Biochemist: The target is a bacterial helix-turn-helix transcriptional regulator.

Its sequence: MPPDTDTRRSDCPISFALEIFGDRWTLIVLRDLMLRSRQRYRELLEGDEGIATNVLAERLKRLERRKLITRKRDPADARQFIYLPTELAVSLVPMLVEMIVWGIRTSDKDAGSEFLARFETERDTLISELQAKVRKDADLQ

The starting minibinder: SMSREELIAETRELLAILDAKARNSDESDAARAKREQLKRDAENLLARLEAGEMDDYMEYELDYIADEARR

Predicted starting complex, target first:
Amino acid sequence: MPPDTDTRRSDCPISFALEIFGDRWTLIVLRDLMLRSRQRYRELLEGDEGIATNVLAERLKRLERRKLITRKRDPADARQFIYLPTELAVSLVPMLVEMIVWGIRTSDKDAGSEFLARFETERDTLISELQAKVRKDADLQ
Amino acid sequence: SMSREELIAETRELLAILDAKARNSDESDAARAKREQLKRDAENLLARLEAGEMDDYMEYELDYIADEARR
Repeated sequence: MPPDTDTRRSDCPISFALEIFGDRWTLIVLRDLMLRSRQRYRELLEGDEGIATNVLAERLKRLERRKLITRKRDPADARQFIYLPTELAVSLVPMLVEMIVWGIRTSDKDAGSEFLARFETERDTLISELQAKVRKDADLQ
Repeated sequence: SMSREELIAETRELLAILDAKARNSDESDAARAKREQLKRDAENLLARLEAGEMDDYMEYELDYIADEARR
């Protein structure tokens, strides 16, 4: 039985997406995997967001079950896994970019001015380059 | 890999280590916050193990807590 299933949820596609992303941590984990090149449990846990050990474990299980990531033994240390985004996860990069831009604009923070400038002038190129980097880092072709 | 009983025993040992460290009056605010987070992590792990849960991520949780608690 899948966790977090609610049989009373609507058929709305946003409602479906919230079954995967409707919490504080799942998109942060995806951001770290895809945009910050963090691949190992410890690397993801030691980020600047303060995620608890059980919460990270639960989110990685969900992402793997939903086929957004895979895992393989770390070639440098077989006691641990590295986590790699799939093509389904790569398809989320445009959404993550839009969320980041919205956050920059709305939060009144100084960070990200170059990222925002690129987005405003060459959005599609920026997104394509980010997706290509994710594919390269995950050995997708 | 460790049995559920072995994970329980190790997690209890780590909680004892963390409680012993809590008696250190020289602890910085940052060190206290880290220790308190590790204690919450260990307590959550222990509760799930005692409830009969078992999955392959629990060893990763334990390994992280152990490394940090013994630092």

Structural biologist: Every structure and binding effect we discuss is computed, not measured.

Biochemist: Should I worry about changing the binder's aspartate 41 to asparagine?

Structural biologist: Yes, predicted binding falls sharply. Asp41, in helix 2, rests against target Thr53. Asparagine keeps the shape without the charge, so charge may matter, but the mutant has no reliable pose to check.

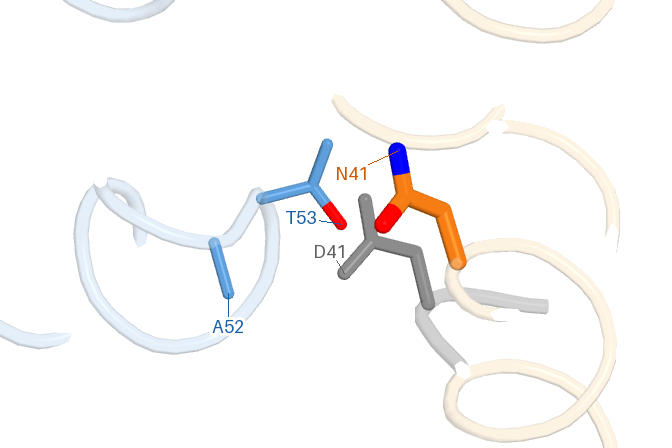
Aspartate 41 to asparagine near target Ala52 and Thr53, with the old side chain gray, the new orange and target residues blue. Here and below, any dashes link polar atoms that lie close in one sampled model; some don't hold up in repeat predictions, and the text doesn't count them.

Biochemist: Is tyrosine 57 to proline an upgrade on the starting design?

Structural biologist: No, it's a large predicted downgrade, with no dependable pose. Tyr57, in helix 3, lies against target Ala57, Leu60, Lys61 and Tyr83. Proline removes that aromatic surface and may distort the helix.

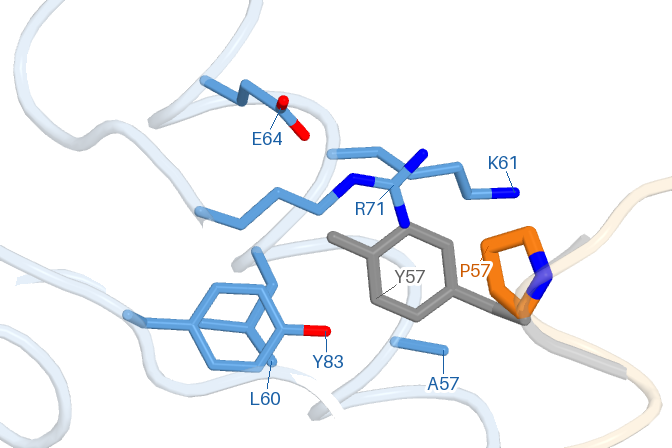
Tyrosine 57 to proline, overlaid on the earlier pose near target Ala57, Leu60, Lys61 and Tyr83.

Biochemist: What about tyrosine 57 to tryptophan, isoleucine 65 to glutamine and glutamate 68 to lysine together?

Structural biologist: Modelled binding is badly impaired, and the placement uncertain. In helix 3, Ile65 grazes target Thr53, while Glu68 pairs with target Arg42 but sits near the like-charged Glu46. Tryptophan might crowd the site and lysine repel Arg42, but I can't separate the effects.

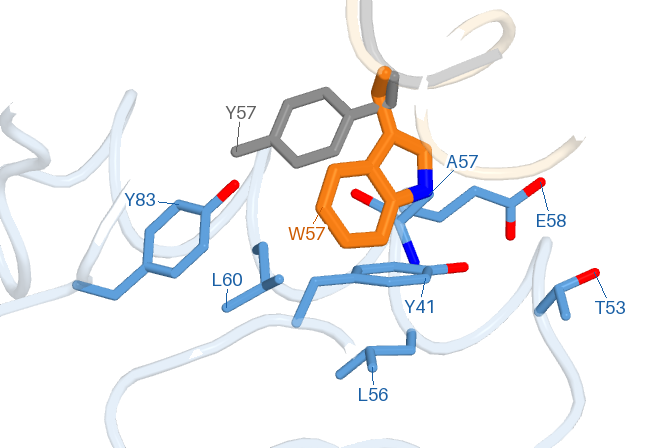
Tyrosine 57 to tryptophan, overlaid on the earlier pose near target Tyr41, Ala57, Leu60 and Tyr83.

Biochemist: Is arginine 48 to lysine likely to be harmful?

Structural biologist: Yes, the prediction is much worse, without a trustworthy pose. Arg48, in helix 2, only brushes target Asn54, and lysine keeps the charge, so the contacts don't explain it.

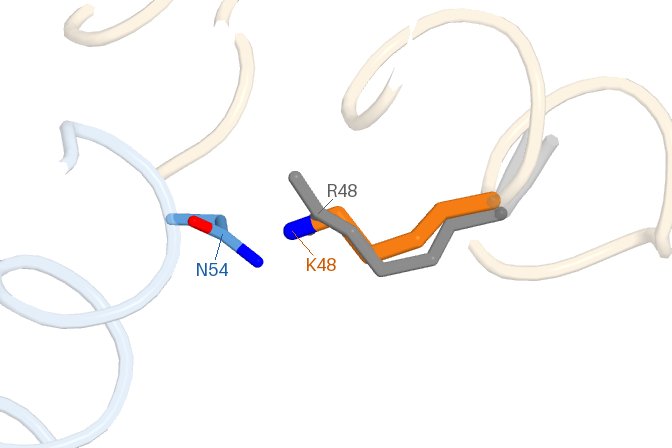
Arginine 48 to lysine beside target Asn54.

Biochemist: Could glutamate 61 to arginine wreck binding?

Structural biologist: Yes, binding is predicted to worsen greatly, and no clear pose emerges. Glu61, in helix 3, leans on target Thr53. A longer, positive side chain may fit poorly against this rather basic surface.

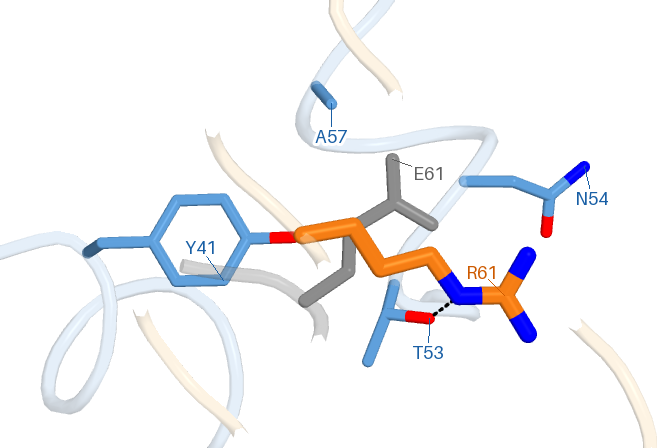
Glutamate 61 to arginine near target Thr53, Asn54 and Ala57.

Biochemist: Does tyrosine 57 to lysine improve on the start?

Structural biologist: No, it's a steep predicted downgrade, with the docking unresolved. Lysine gives up the ring's broad packing and could bring positive charge close to target Lys61.

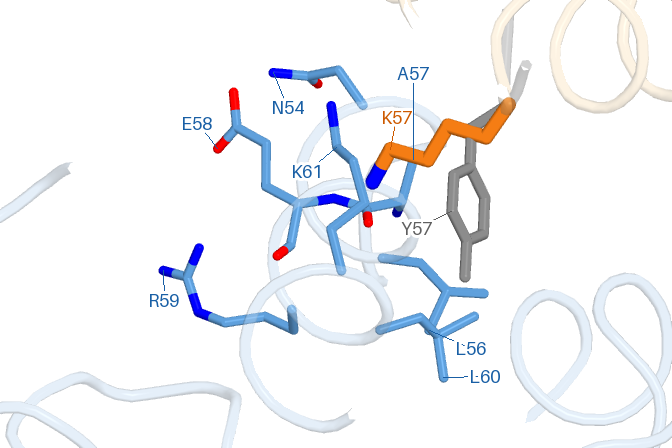
Tyrosine 57 to lysine, overlaid on the earlier pose near target Ala57, Leu60 and Lys61.

Biochemist: How would you characterise aspartate 41 to serine, asparagine 44 to serine and glutamate 68 to glutamine?

Structural biologist: Severely impaired predicted binding, with no convincing pose. The short serines may not reach target Thr53 and Asn54, which Asp41 and Asn44 touch from helix 2. Glutamine also can't form the salt bridge to target Arg42. Any of these could contribute.

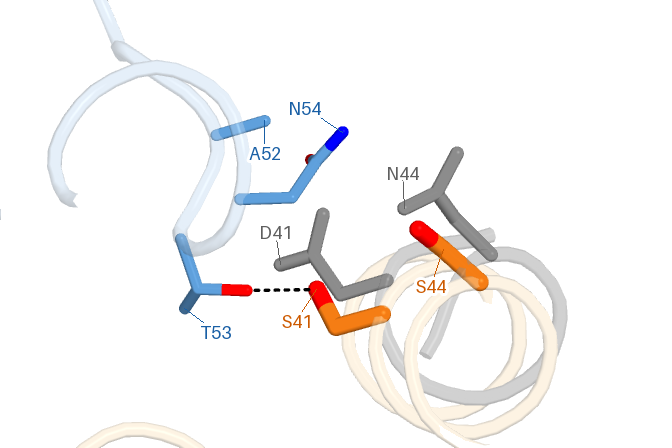
Aspartate 41 and asparagine 44 to serine near target Ala52, Thr53 and Asn54.

Biochemist: Are glutamine 37 to tryptophan, tyrosine 60 to tryptophan and glutamate 61 to tyrosine likely to hurt?

Structural biologist: Yes, the combination is predicted to be very harmful. Gln37, in helix 2, skims target Ala52, and Tyr60, in helix 3, meets target Tyr41 and Phe81. The added bulk could overfill the interface, though without a credible pose that's conjecture.

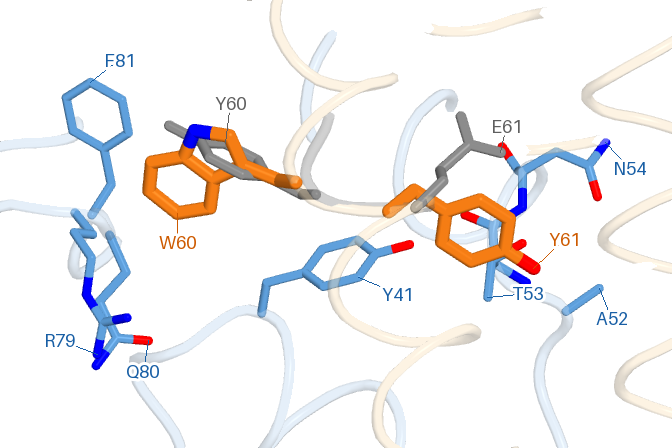
Tyrosine 60 to tryptophan and glutamate 61 to tyrosine, overlaid on the earlier pose near target Tyr41, Thr53 and Phe81.

Biochemist: Should aspartate 56 to glutamate worry me?

Structural biologist: No, it's predicted to enhance binding. This loop residue keeps its salt bridge to target Arg71, and binder Asp41 gains a hydrogen bond to the backbone of target Thr53. The extra reach may let the binder settle better. This mutant becomes the working design.

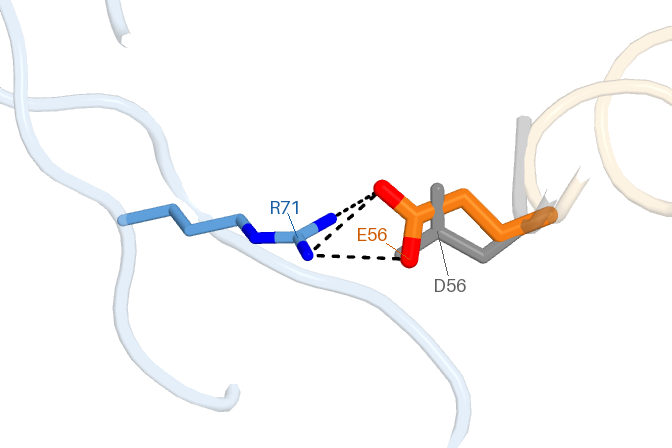
Aspartate 56 to glutamate beside target Arg71.

Biochemist: Is tyrosine 57 to histidine an upgrade over that?

Structural biologist: No, it's a large predicted downgrade. Histidine preserves the hydrogen bond Tyr57 now makes to target Tyr83, but stops packing against target Tyr41, Leu60 and Tyr83. Binder Asp41 and Asn44 lose their hydrogen bonds too. Tyrosine's larger, less polar ring seems to seat the whole interface.

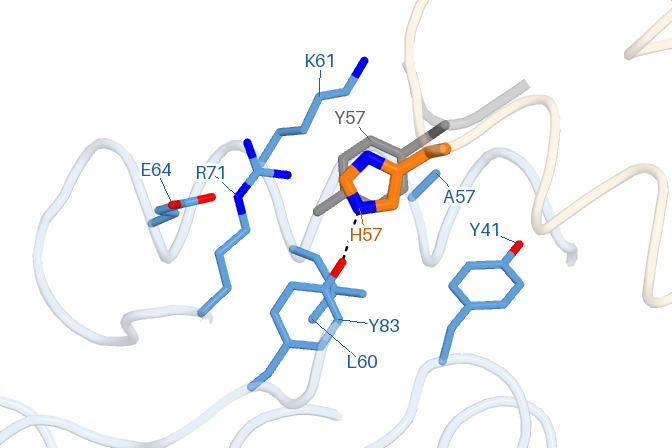
Tyrosine 57 to histidine among target Tyr41, Ala57, Leu60, Lys61 and Tyr83.

Biochemist: What's the outcome of alanine 33 to arginine, glutamine 37 to arginine and aspartate 41 to asparagine?

Structural biologist: Impaired binding, as modelled. Position 33, in helix 2, has no stable contact either way, and Arg37 only grazes target Gly50. Asn41 keeps the backbone bond to target Thr53, but binder Asn44 loses its hydrogen bond to target Asn54. No single substitution can be blamed.

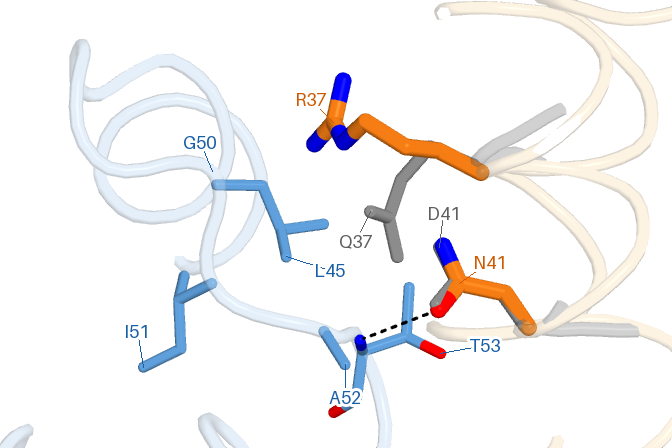
Aspartate 41 to asparagine and glutamine 37 to arginine near target Gly50, Ala52 and Thr53.

Biochemist: Would glutamate 36 to lysine, aspartate 41 to asparagine and arginine 71 to lysine do harm?

Structural biologist: Yes, predicted binding weakens. Binder positions 36, in helix 2, and 71, at the tail, make no lasting contact before or after. Asn41 still touches target Thr53 but loses the backbone hydrogen bond, a possible cause.

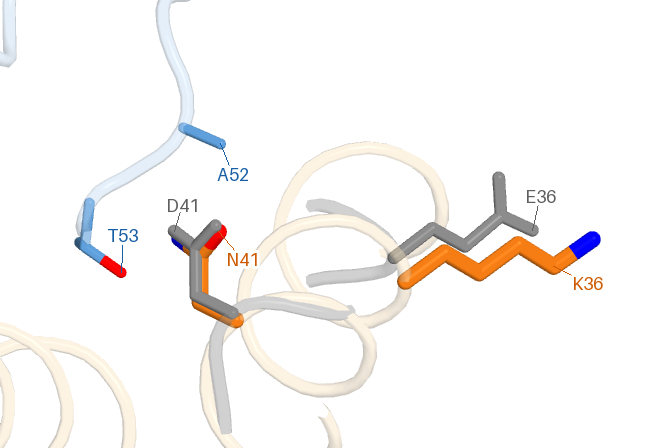
Aspartate 41 to asparagine and glutamate 36 to lysine, with target Ala52 and Thr53.

Biochemist: Is glutamine 37 to arginine a worry on its own?

Structural biologist: No, it seems to leave predicted binding alone. Gln37 only skims target Gly50 and Ala52, and arginine makes no persistent contact, so little appears to be at stake. We keep glutamine.

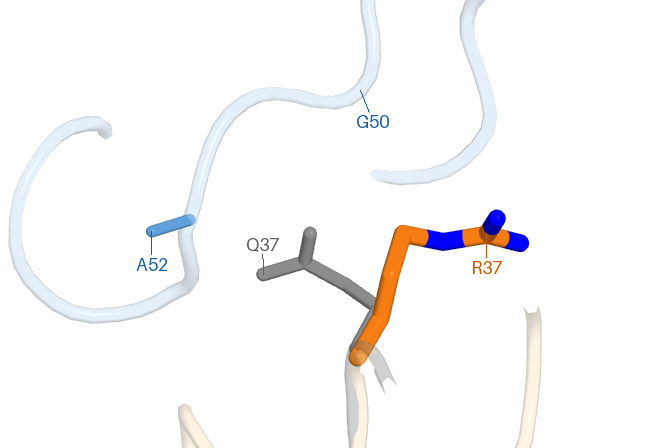
Glutamine 37 to arginine near target Gly50 and Ala52.

Biochemist: Does tyrosine 60 to serine beat the working design?

Structural biologist: No, it's a predicted downgrade. Serine still touches target Tyr41 and gains a hydrogen bond to target Tyr83, but loses target Phe81. Binder Glu56 picks up that contact, while Asp41 and Asn44 lose their hydrogen bonds. Serine is probably too small here.

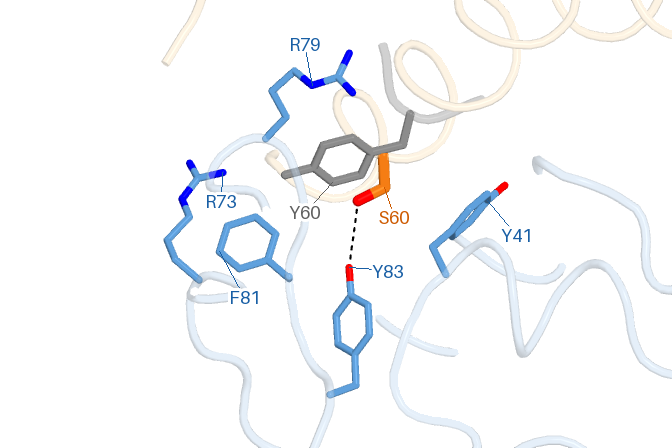
Tyrosine 60 to serine near target Tyr41, Phe81 and Tyr83.

Biochemist: How do glutamate 36 to lysine, aspartate 41 to asparagine and tyrosine 60 to methionine fare together?

Structural biologist: Predicted binding improves, and all three carry forward. Lys36 makes no steady contact, and Asn41 retains the backbone bond to target Thr53. Flexible Met60 keeps target Tyr41 and Phe81 and also reaches Arg79 and Gln80. The other two substitutions appeared in a weaker mutant, so methionine is the plausible driver, though it isn't isolated.

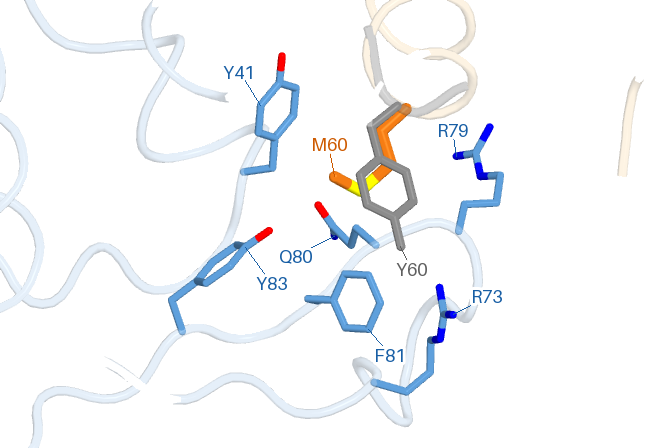
Tyrosine 60 to methionine among target Tyr41, Arg79, Gln80 and Phe81.

Biochemist: Is changing asparagine 41 back to aspartate likely to be harmful?

Structural biologist: No, it's predicted to help, giving a new working design. Both residues touch target Thr53 and hydrogen-bond to its backbone. Thr53 starts a helix, where exposed backbone amides often favor a negative partner, which may explain the preference.

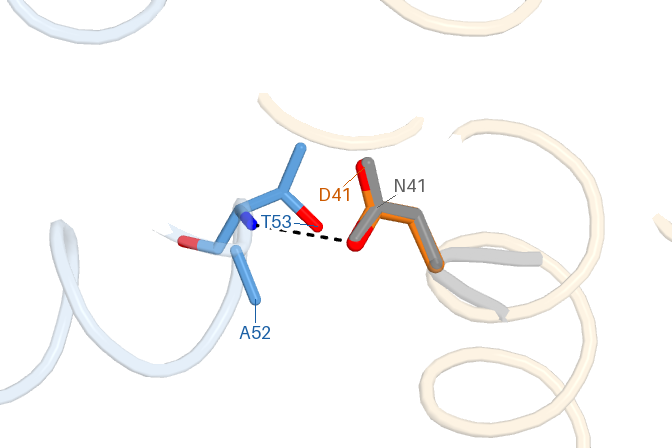
Asparagine 41 to aspartate beside target Ala52 and Thr53.

Biochemist: Might glutamate 56 to arginine spoil binding?

Structural biologist: Yes, binding is predicted to worsen sharply. Arginine finds a salt bridge to target Glu64, but now meets target Arg71 with like charge. Binder Asp41 loses its bond to target Thr53, and binder Tyr57 swaps its hydrogen bond from target Tyr83 to Glu64. The new pairings apparently don't compensate.

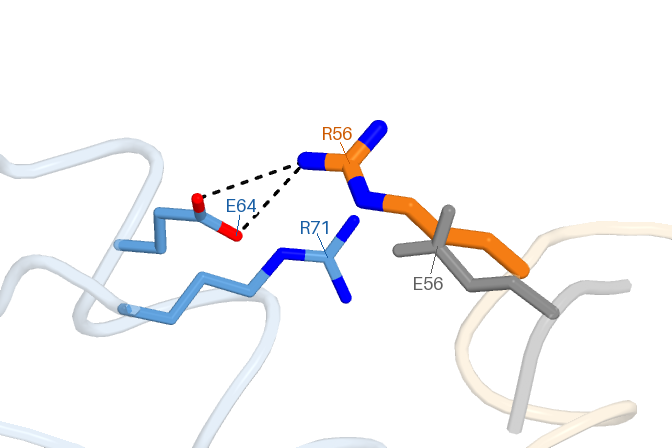
Glutamate 56 to arginine near target Glu64 and Arg71.

Biochemist: Is arginine 48 to tyrosine a step up?

Structural biologist: No, it's a predicted step down. Either residue only brushes target Asn54. Binder Asn44 stops packing against Asn54, while binder Asp63 gains contact with target Arg79, so the effect may be indirect.

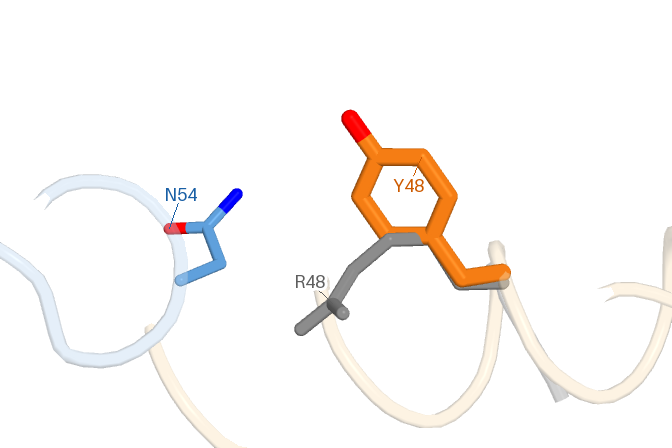
Arginine 48 to tyrosine beside target Asn54.

Biochemist: How would you describe isoleucine 65 to threonine?

Structural biologist: Impaired predicted binding. Both side chains just graze target Thr53, but binder Asp41 and Glu61 lose their hydrogen bonds to it. Isoleucine's hydrophobic bulk may help hold them in position.

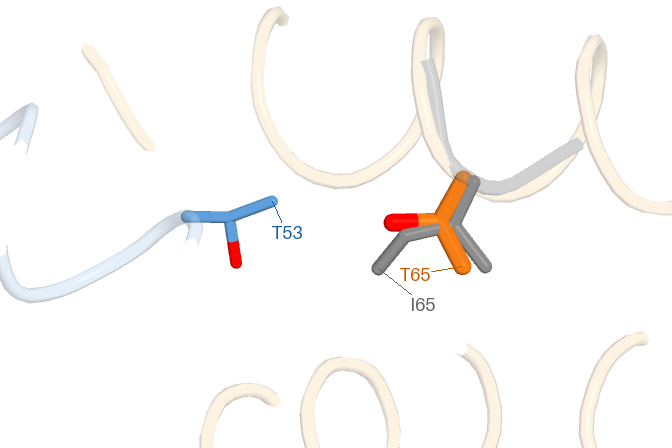
Isoleucine 65 to threonine beside target Thr53.

Biochemist: Which design comes out best overall?

Structural biologist: The one with glutamate 36 to lysine, aspartate 56 to glutamate and tyrosine 60 to methionine. Its predicted binding is far better than the start's, with a confidently modelled interface.

Its sequence: SMSREELIAETRELLAILDAKARNSDESDAARAKRKQLKRDAENLLARLEAGEMDEYMEMELDYIADEARR

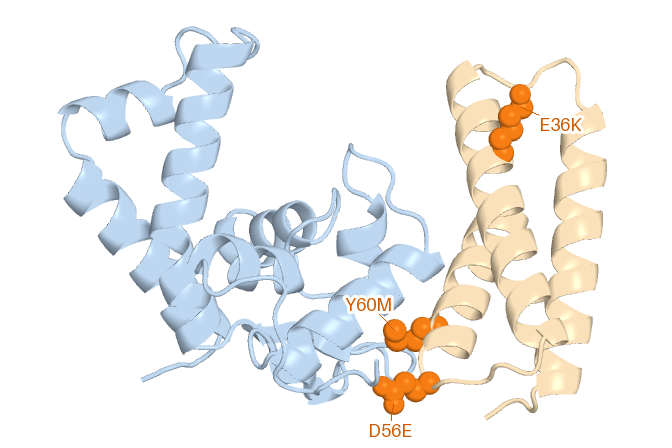
The final complex, with the target pale blue, the binder pale orange and side chains differing from the start as orange spheres.

Biochemist: So what does this target want from a binder?

Structural biologist: The predictions favor a hydrophobic core ringed by acids. Tyrosine at binder position 57 covers target Tyr41, Ala57, Leu60, Lys61 and Tyr83, and hydrogen-bonds to Tyr83. Beside it, position 60 seems to suit a long, flexible hydrophobe such as methionine. Binder Tyr64, never varied, packs against target Arg42, Leu45 and Thr53.

Around that core, they favor glutamate at 56 for target Arg71, aspartate at 41 for the Thr53 backbone, and Asn44 and Glu61 hydrogen-bonding to target Asn54 and Thr53 respectively. Binder Asp55 pairs with target Lys61, and binder Asp67 with target Arg42 and Arg79, though neither was varied.

They disfavor positive charge at binder positions 56, 57 and 61, proline or histidine at 57, serine at 60 and neutralising Asp41. They also favor keeping Arg48 and Ile65, however light their contacts look.